The starting design was an antibody Fv that sat against a polyhydroxyalkanoic acid system family protein from the Terrabacteria group, touching it with both chains.

Target sequence: MPKSTVTVPHTLGKEEALNRLTGLLSQAKAQYGDRITDVHENWTESGGTFSFKAMNFTICGSLDVTDTDVEINGEYPWAAKPFQGTIEATLRERAERLLA

Starting design: VH: DVQLQESGPSLVKPSQTLSLTCSVTGDSVARNYWSWIRKFPGNRLEYMGFVGTDGETDYNPSLKSRISITRDTSKNQYYLDLNSVTTEDTATYYCANWHLEYWGQGTLVTVSA VL: DIVLTQSPATLSVTPGNSVSLSCRASQSVSSVLHWYQQKSHESPRLLIKYASQLHSGIPSRFSGSGSGTDFTLSINSVETEDFGMYFCQQSYKFPATFGGGTKLEIK

Computed backbone of the complex, before any changes:
Amino acid sequence: MPKSTVTVPHTLGKEEALNRLTGLLSQAKAQYGDRITDVHENWTESGGTFSFKAMNFTICGSLDVTDTDVEINGEYPWAAKPFQGTIEATLRERAERLLA
Amino acid sequence: DVQLQESGPSLVKPSQTLSLTCSVTGDSVARNYWSWIRKFPGNRLEYMGFVGTDGETDYNPSLKSRISITRDTSKNQYYLDLNSVTTEDTATYYCANWHLEYWGQGTLVTVSA
Amino acid sequence: DIVLTQSPATLSVTPGNSVSLSCRASQSVSSVLHWYQQKSHESPRLLIKYASQLHSGIPSRFSGSGSGTDFTLSINSVETEDFGMYFCQQSYKFPATFGGGTKLEIK
């Protein structure tokens, strides 16, 4: 199973960063319409877990939030390997925008 | 439309290296992921490995010590090298795109003394 | 490696009748399973992608269903051009693997 790790630094502190990240995938779904479906998010005190379908793939992952960084981990089917760079860039761009 | 064509020898001796070329038209070898697959006598298909963007490769563990997949983006070609072949490597070899939608016609390679 | 087991090995059918071909995976492949037809002296032809999506240019008499470990290819009203080998293939986990095939032949 291909795995991605995206780390985004921030200066917000853990609590504020987590608040801004809540609904990350729901916001992406609004932008991409039917291209992202079956969105599930479960948030905790320091991060969360998520899953969604995109381009016929189920992608699962987690977020870990600290006072200085957000780490996003994703796992997806091997067939999605060619899209790994695009997925990571998109997640990085979105997280950077939310945490700015 | 994407077209793929295998070329190379049809007969290889045991212990030698089997070398095949896939010529691609209608798409860029440099910008995509490309596969090699083989079909043994008796209709068993085996995914051999791929080469992707930036030259990334991965190989079926059953072959990993013997296989090499490379590319030449200036010729829009990619290659299969299979070392130390035996008669068990006799098969029809196919090149294909990542999604296995476009396949070459296949080339039969016989390994025989 | 994920093993795909196809059944039956051979299926004899009179043209005009409908058939179903089975593919079972040794572990879940989600919906990342594809179906191919291969006739003698030809390359494999993609029929169904991602369990149920008809590939462009494939007749609508072909359909696919299933998820997880159990998958079915259905051919409604088999035509004489449909006889040949059928393979399932998973690309969920590396390396991609193929089923052993089902031979569809005229009864």

Residues are numbered sequentially along each chain, not by an antibody scheme. All structures and effects on binding came from computation, and none was measured.

The interface centered on target W78, a helical residue surrounded by heavy-chain Y47, F50 and W98 and light-chain S91, F94 and A96. The heavy chain also covered target K81, P82 and F83, while the light chain reached target M1, N56, F57 and P77. Each design below was built from and compared with the reference, the best design up to that point.

## Design 1: light-chain 91

The swap was light-chain S91→Y. The serine had rested against target W78 and shared a backbone hydrogen bond with target A79. Predicted affinity decreased, and the starting design remained the reference. No reliable pose emerged, but a tyrosine ring may have been too bulky where the two backbones met.

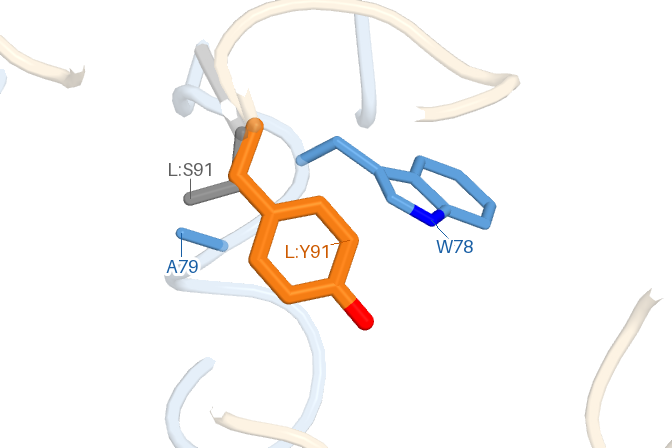
Light-chain S91→Y beside target W78 and A79, with the old side chain gray, the new one orange and target residues blue. Only one of the repeated predictions is pictured each time, with dashes for its possible hydrogen bonds; a bond that most other predictions lack is treated as absent in the text.

## Design 2: light-chain 53 and 92

Light-chain Q53→E was paired with light-chain Y92→I. The glutamine had hydrogen-bonded to target N56, while the tyrosine had touched target M1 and P77 and bonded backbone to backbone with W78. The pair was expected to reduce affinity greatly and was dropped. The complex could not be modelled confidently, and the effects of the added charge and the lost ring could not be separated.

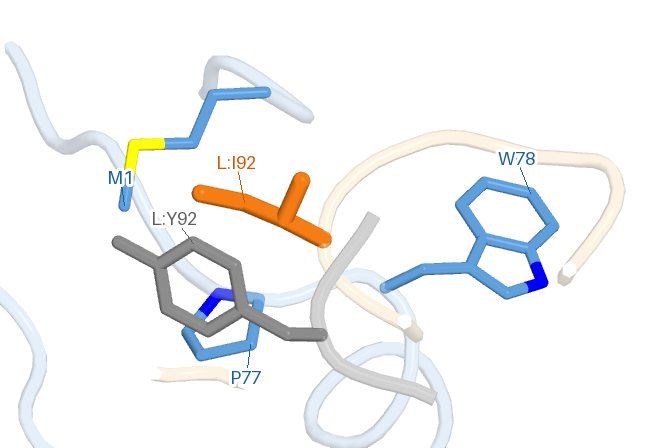
Light-chain Y92→I with target M1, P77 and W78.

## Design 3: light-chain 91 and 96

Light-chain S91→Y returned alongside light-chain A96→L, replacing two small residues that lay against target W78. Predicted affinity decreased sharply, so neither swap was kept. The pose was uncertain, though two larger side chains plausibly left too little room for the target's tryptophan.

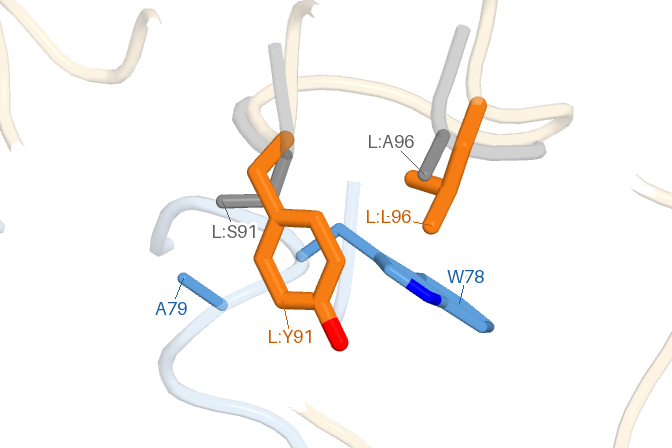
Light-chain S91→Y and A96→L near target W78 and A79.

## Design 4: heavy-chain 50 and light-chain 96

Heavy-chain F50→H and light-chain A96→K changed two nonpolar neighbors of target W78. A large decrease in predicted affinity left the reference unchanged. There was no dependable structure to inspect, but placing a polar ring and a charge around a largely hydrophobic indole was probably costly.

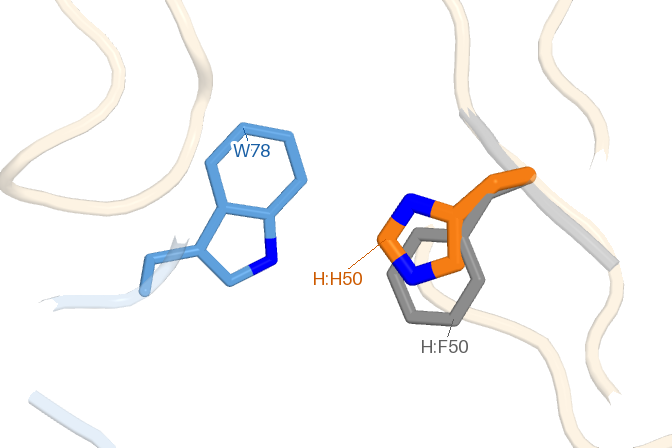
Heavy-chain F50→H by target W78, overlaid on the reference pose.

## Design 5: heavy-chain 98 and light-chain 92

This design combined heavy-chain W98→L with light-chain Y92→G. The tryptophan had spanned target W78, A79, K81 and P82 and hydrogen-bonded to the A79 backbone, and the tyrosine had met target M1, P77 and W78. The swaps were expected to reduce affinity severely and were discarded. No convincing placement resulted, perhaps because two broad aromatic surfaces disappeared at once.

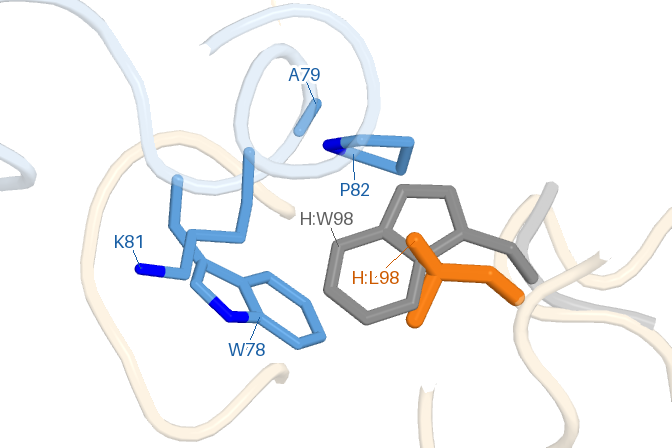
Heavy-chain W98→L, overlaid on the reference pose, with target W78, A79, K81 and P82.

## Design 6: light-chain 92

Light-chain Y92→L alone replaced the ring lying against target M1 and P77. Predicted affinity decreased steeply, and the tyrosine stayed. The new contacts could not be trusted. Leucine can in principle make the same backbone bond to target W78, so the loss suggested that the tyrosine side chain supplied something a smaller aliphatic one could not.

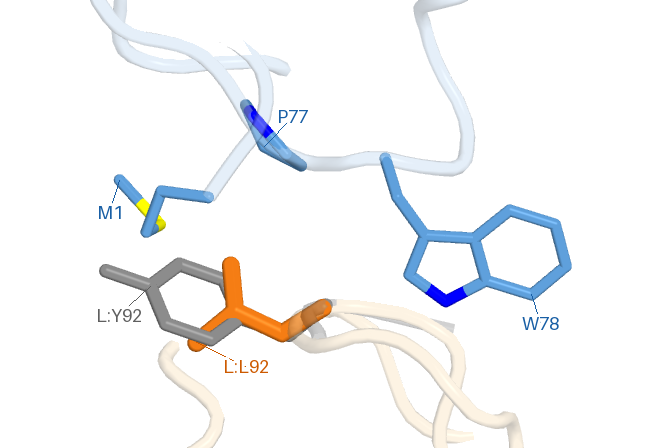
Light-chain Y92→L next to target M1, P77 and W78.

## Design 7: light-chain 50 and 94

Light-chain Y50→T and F94→A removed two rings, the first touching target N56 and F57 and the second target W78. Predicted affinity increased, and this design became the reference.

The threonine touched and hydrogen-bonded to target N56, and the alanine still reached target W78. Elsewhere, heavy-chain D58 gained a hydrogen bond to target W78, heavy-chain F50 met target K81, and light-chain V32 met target F57. The smaller side chains may have let the Fv settle differently, although neither swap could be credited alone.

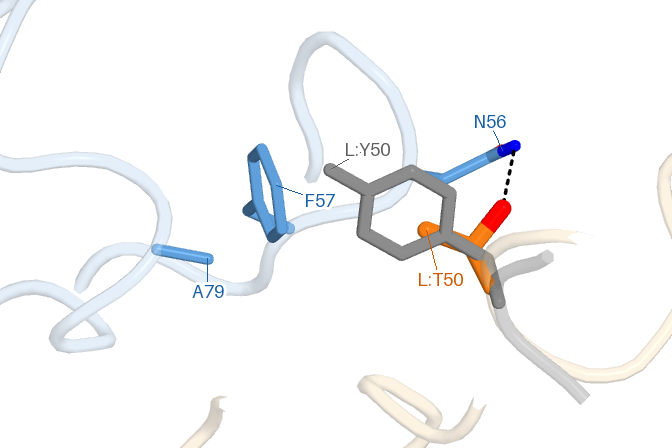
Light-chain Y50→T with target N56, F57 and A79.

## Design 8: heavy-chain 50 and light-chain 32

Heavy-chain F50→S came with light-chain V32→A. The phenylalanine had contacted target W78 and K81, and the valine target F57 and P77. Together they were expected to reduce affinity substantially, so design 7 remained the reference. The binding geometry was unresolved, and the likeliest cost was lost nonpolar packing on both chains.

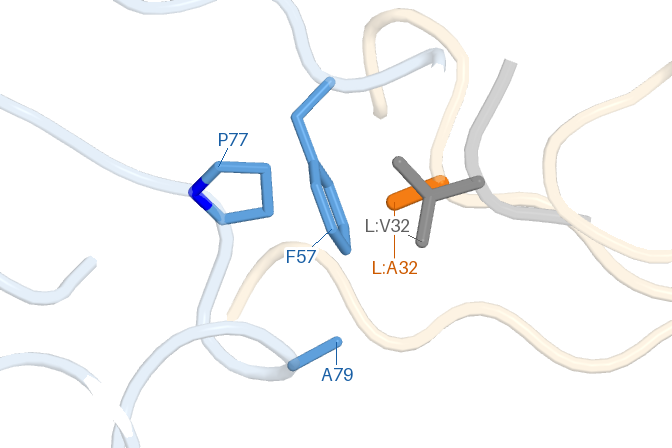
Light-chain V32→A near target F57, P77 and A79.

## Design 9: heavy-chain 33 and 98

The swaps were heavy-chain Y33→E and W98→Y. Both old rings had leaned on target P82, and the tryptophan also engaged target W78 and A79. Predicted affinity decreased by a wide margin, and both were set aside. No trustworthy pose was obtained. Glutamate may have been a poor partner for the nonpolar proline, but its effect was not isolated.

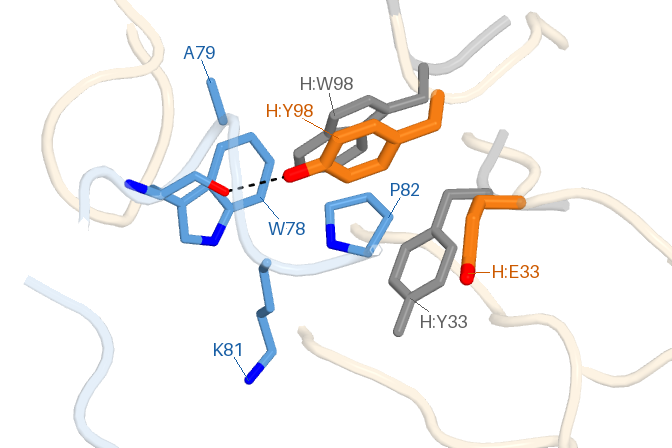
Heavy-chain W98→Y and Y33→E with target W78, A79, K81 and P82.

## Design 10: heavy-chain 56

Heavy-chain E56→Y replaced the glutamate that formed a salt bridge with target K81. This single swap was expected to reduce affinity greatly and was not kept. The tyrosine's placement was uncertain, but a neutral ring cannot balance the lysine's charge, which suggested that the ion pair mattered.

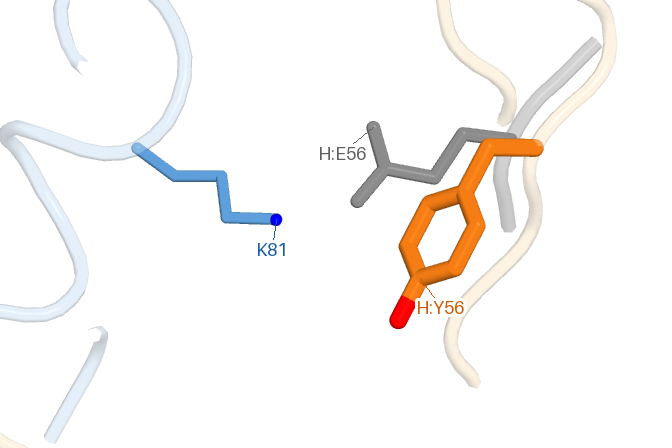
Heavy-chain E56→Y beside target K81.

## Design 11: heavy-chain 98

Heavy-chain W98→F changed the residue that covered target W78, A79 and P82 and hydrogen-bonded to the A79 backbone. The swap was expected to enhance affinity and was carried into a new reference.

Phenylalanine kept the packing but gave up the hydrogen bond, and heavy-chain F50 lost touch with target K81. These contacts did not explain the gain, though the smaller ring may have fitted more easily against the helix.

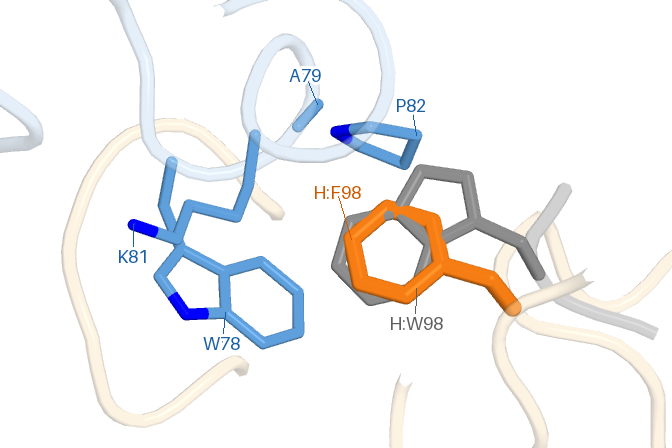
Heavy-chain W98→F among target W78, A79, K81 and P82.

## Design 12: light-chain 32 and 50

Light-chain V32→Y was combined with light-chain T50→Y, a return to the starting residue. The valine had touched target F57 and P77, while the threonine had contacted target N56 and F57 and hydrogen-bonded to N56. Predicted affinity increased, making this the reference.

Light-chain Y32 kept the valine's contacts and added hydrogen bonds to the backbone of target N56 and T58. Light-chain Y50 lay against target N56 and F57 without the threonine's bond. Heavy-chain F50 and F98 both reached target K81, and heavy-chain H99 bonded to the target A79 backbone, while heavy-chain D58 lost its bond to target W78. The new backbone bonds were a plausible source of the gain, but the two swaps' shares were unknown.

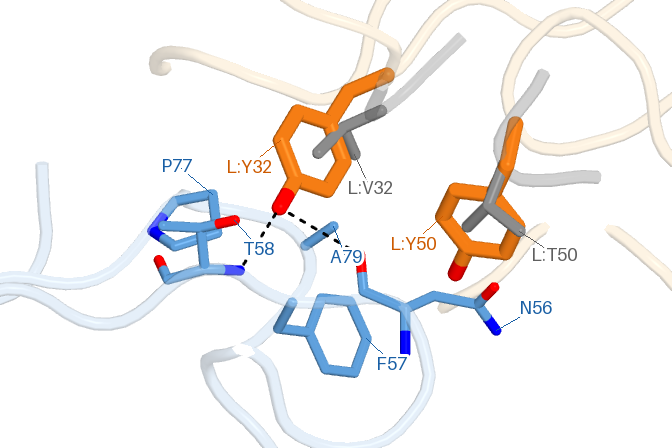
Light-chain V32→Y and T50→Y with target N56, F57, T58, P77 and A79.

## Design 13: heavy-chain 98

Heavy-chain F98→W put tryptophan back where phenylalanine contacted target W78, A79, K81 and P82. Predicted affinity decreased, and design 12 stayed the reference. Tryptophan kept those contacts and regained its bond to the target A79 backbone, but heavy-chain H99 lost both its own bond there and its contact with target F83. The larger ring may have displaced its neighbor, consistent with the earlier preference for phenylalanine.

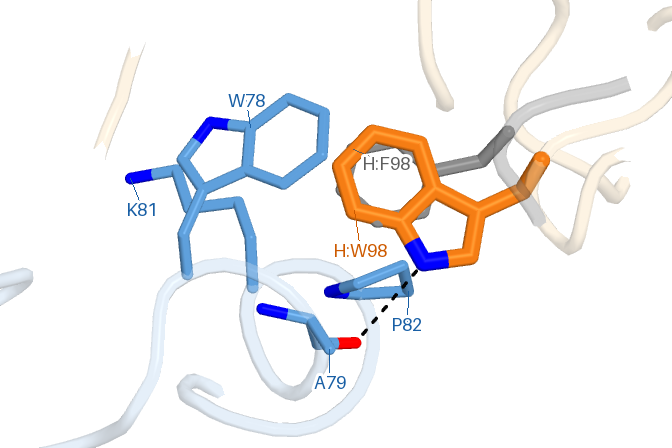
Heavy-chain F98→W against target W78, A79, K81 and P82.

## Design 14: light-chain 32

Light-chain Y32→F removed only the hydroxyl from a residue that touched target F57 and P77 and bonded to the backbone of N56 and T58. The decrease in predicted affinity was large, so tyrosine was retained. Phenylalanine preserved the packing and even reached target A79, but both hydrogen bonds vanished. This strongly suggested that the hydroxyl anchored the light chain to the target backbone.

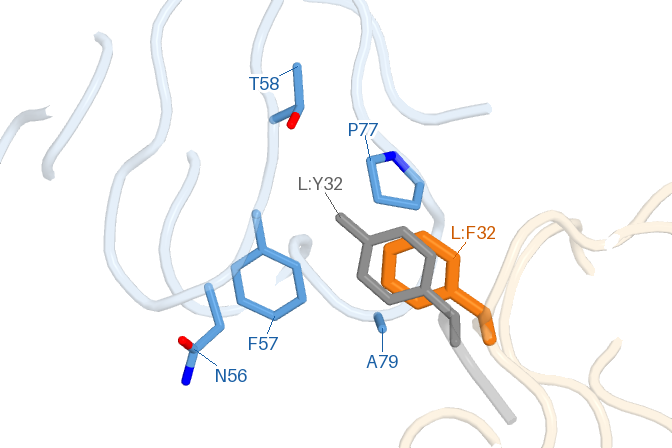
Light-chain Y32→F beside target N56, F57, T58, P77 and A79.

## Design 15: heavy-chain 98 and light-chain 94

Heavy-chain F98→Y accompanied light-chain A94→K. Both old residues had bordered target W78, and the phenylalanine also met target A79, K81 and P82. The pair was expected to reduce affinity, and the reference held.

Both new residues kept those contacts, and the tyrosine added hydrogen bonds to target W78. Heavy-chain D58 now touched target W78 and light-chain S91 touched target A79, but heavy-chain Y47 and light-chain S91 and A96 no longer packed against W78. Disturbing that pocket probably outweighed the new bonds, and either swap could have caused it.

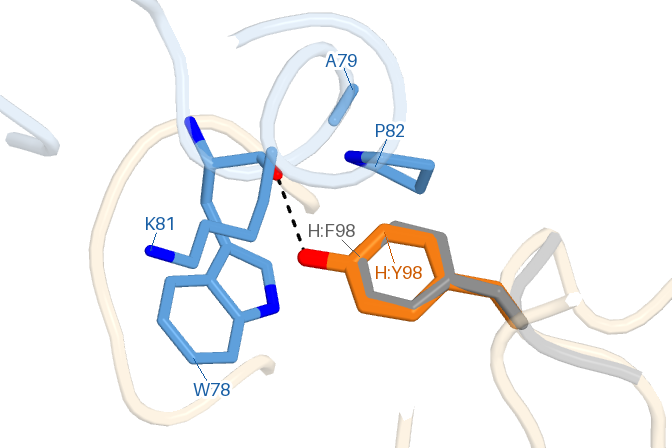
Heavy-chain F98→Y with target W78, A79, K81 and P82.

## Design 16: heavy-chain 98 and light-chain 53

Heavy-chain F98→V replaced the ring spanning target W78, A79, K81 and P82, and light-chain Q53→T replaced a hydrogen-bond partner of target N56. Predicted affinity decreased sharply, and neither was adopted. The pose could not be established, though both shorter side chains may have fallen short of their partners.

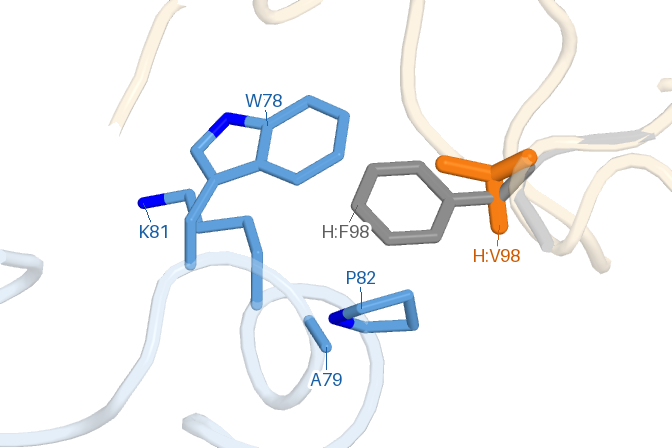
Heavy-chain F98→V, overlaid on the reference pose, near target W78, A79, K81 and P82.

## The resulting design and the target's preferences

Design 12 was the best overall. It differed from the start by heavy-chain W98→F and light-chain V32→Y and F94→A. Its predicted affinity was far higher than the starting design's, although its interface was modelled with only moderate confidence.

Final design: VH: DVQLQESGPSLVKPSQTLSLTCSVTGDSVARNYWSWIRKFPGNRLEYMGFVGTDGETDYNPSLKSRISITRDTSKNQYYLDLNSVTTEDTATYYCANFHLEYWGQGTLVTVSA VL: DIVLTQSPATLSVTPGNSVSLSCRASQSVSSYLHWYQQKSHESPRLLIKYASQLHSGIPSRFSGSGSGTDFTLSINSVETEDFGMYFCQQSYKAPATFGGGTKLEIK

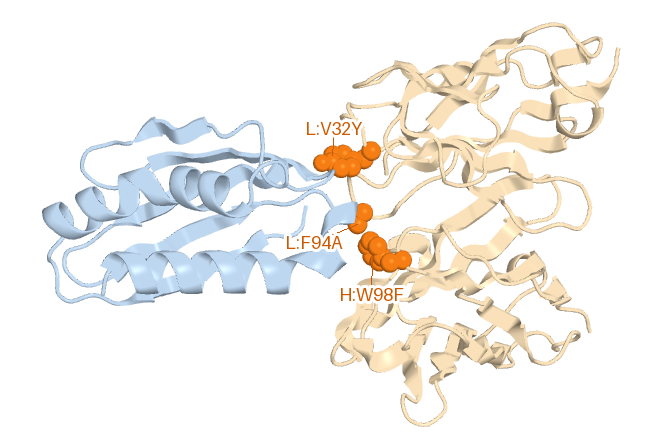
The whole final complex, with the target pale blue, the binder pale orange and side chains that differ from the start as orange spheres.

The predictions favored a mostly nonpolar pocket around target W78, with aromatic heavy-chain Y47, F50 and F98 and small light-chain S91, A94 and A96, although A94 was never tested alone. Single swaps gave the clearest guidance. They favored phenylalanine over tryptophan at heavy-chain 98, glutamate at heavy-chain 56 opposite target K81, tyrosine at light-chain 92 against target M1 and P77, and tyrosine at light-chain 32, whose hydroxyl reached the backbone of target N56 and T58.

The predictions disfavored a bulky ring at light-chain 91. With less certainty, because the swaps came in pairs, they also disfavored lysine beside target W78, aliphatic residues at heavy-chain 98, and replacing heavy-chain Y33 or F50 with more polar residues. Added hydrogen bonds appeared to help only when the surrounding packing survived.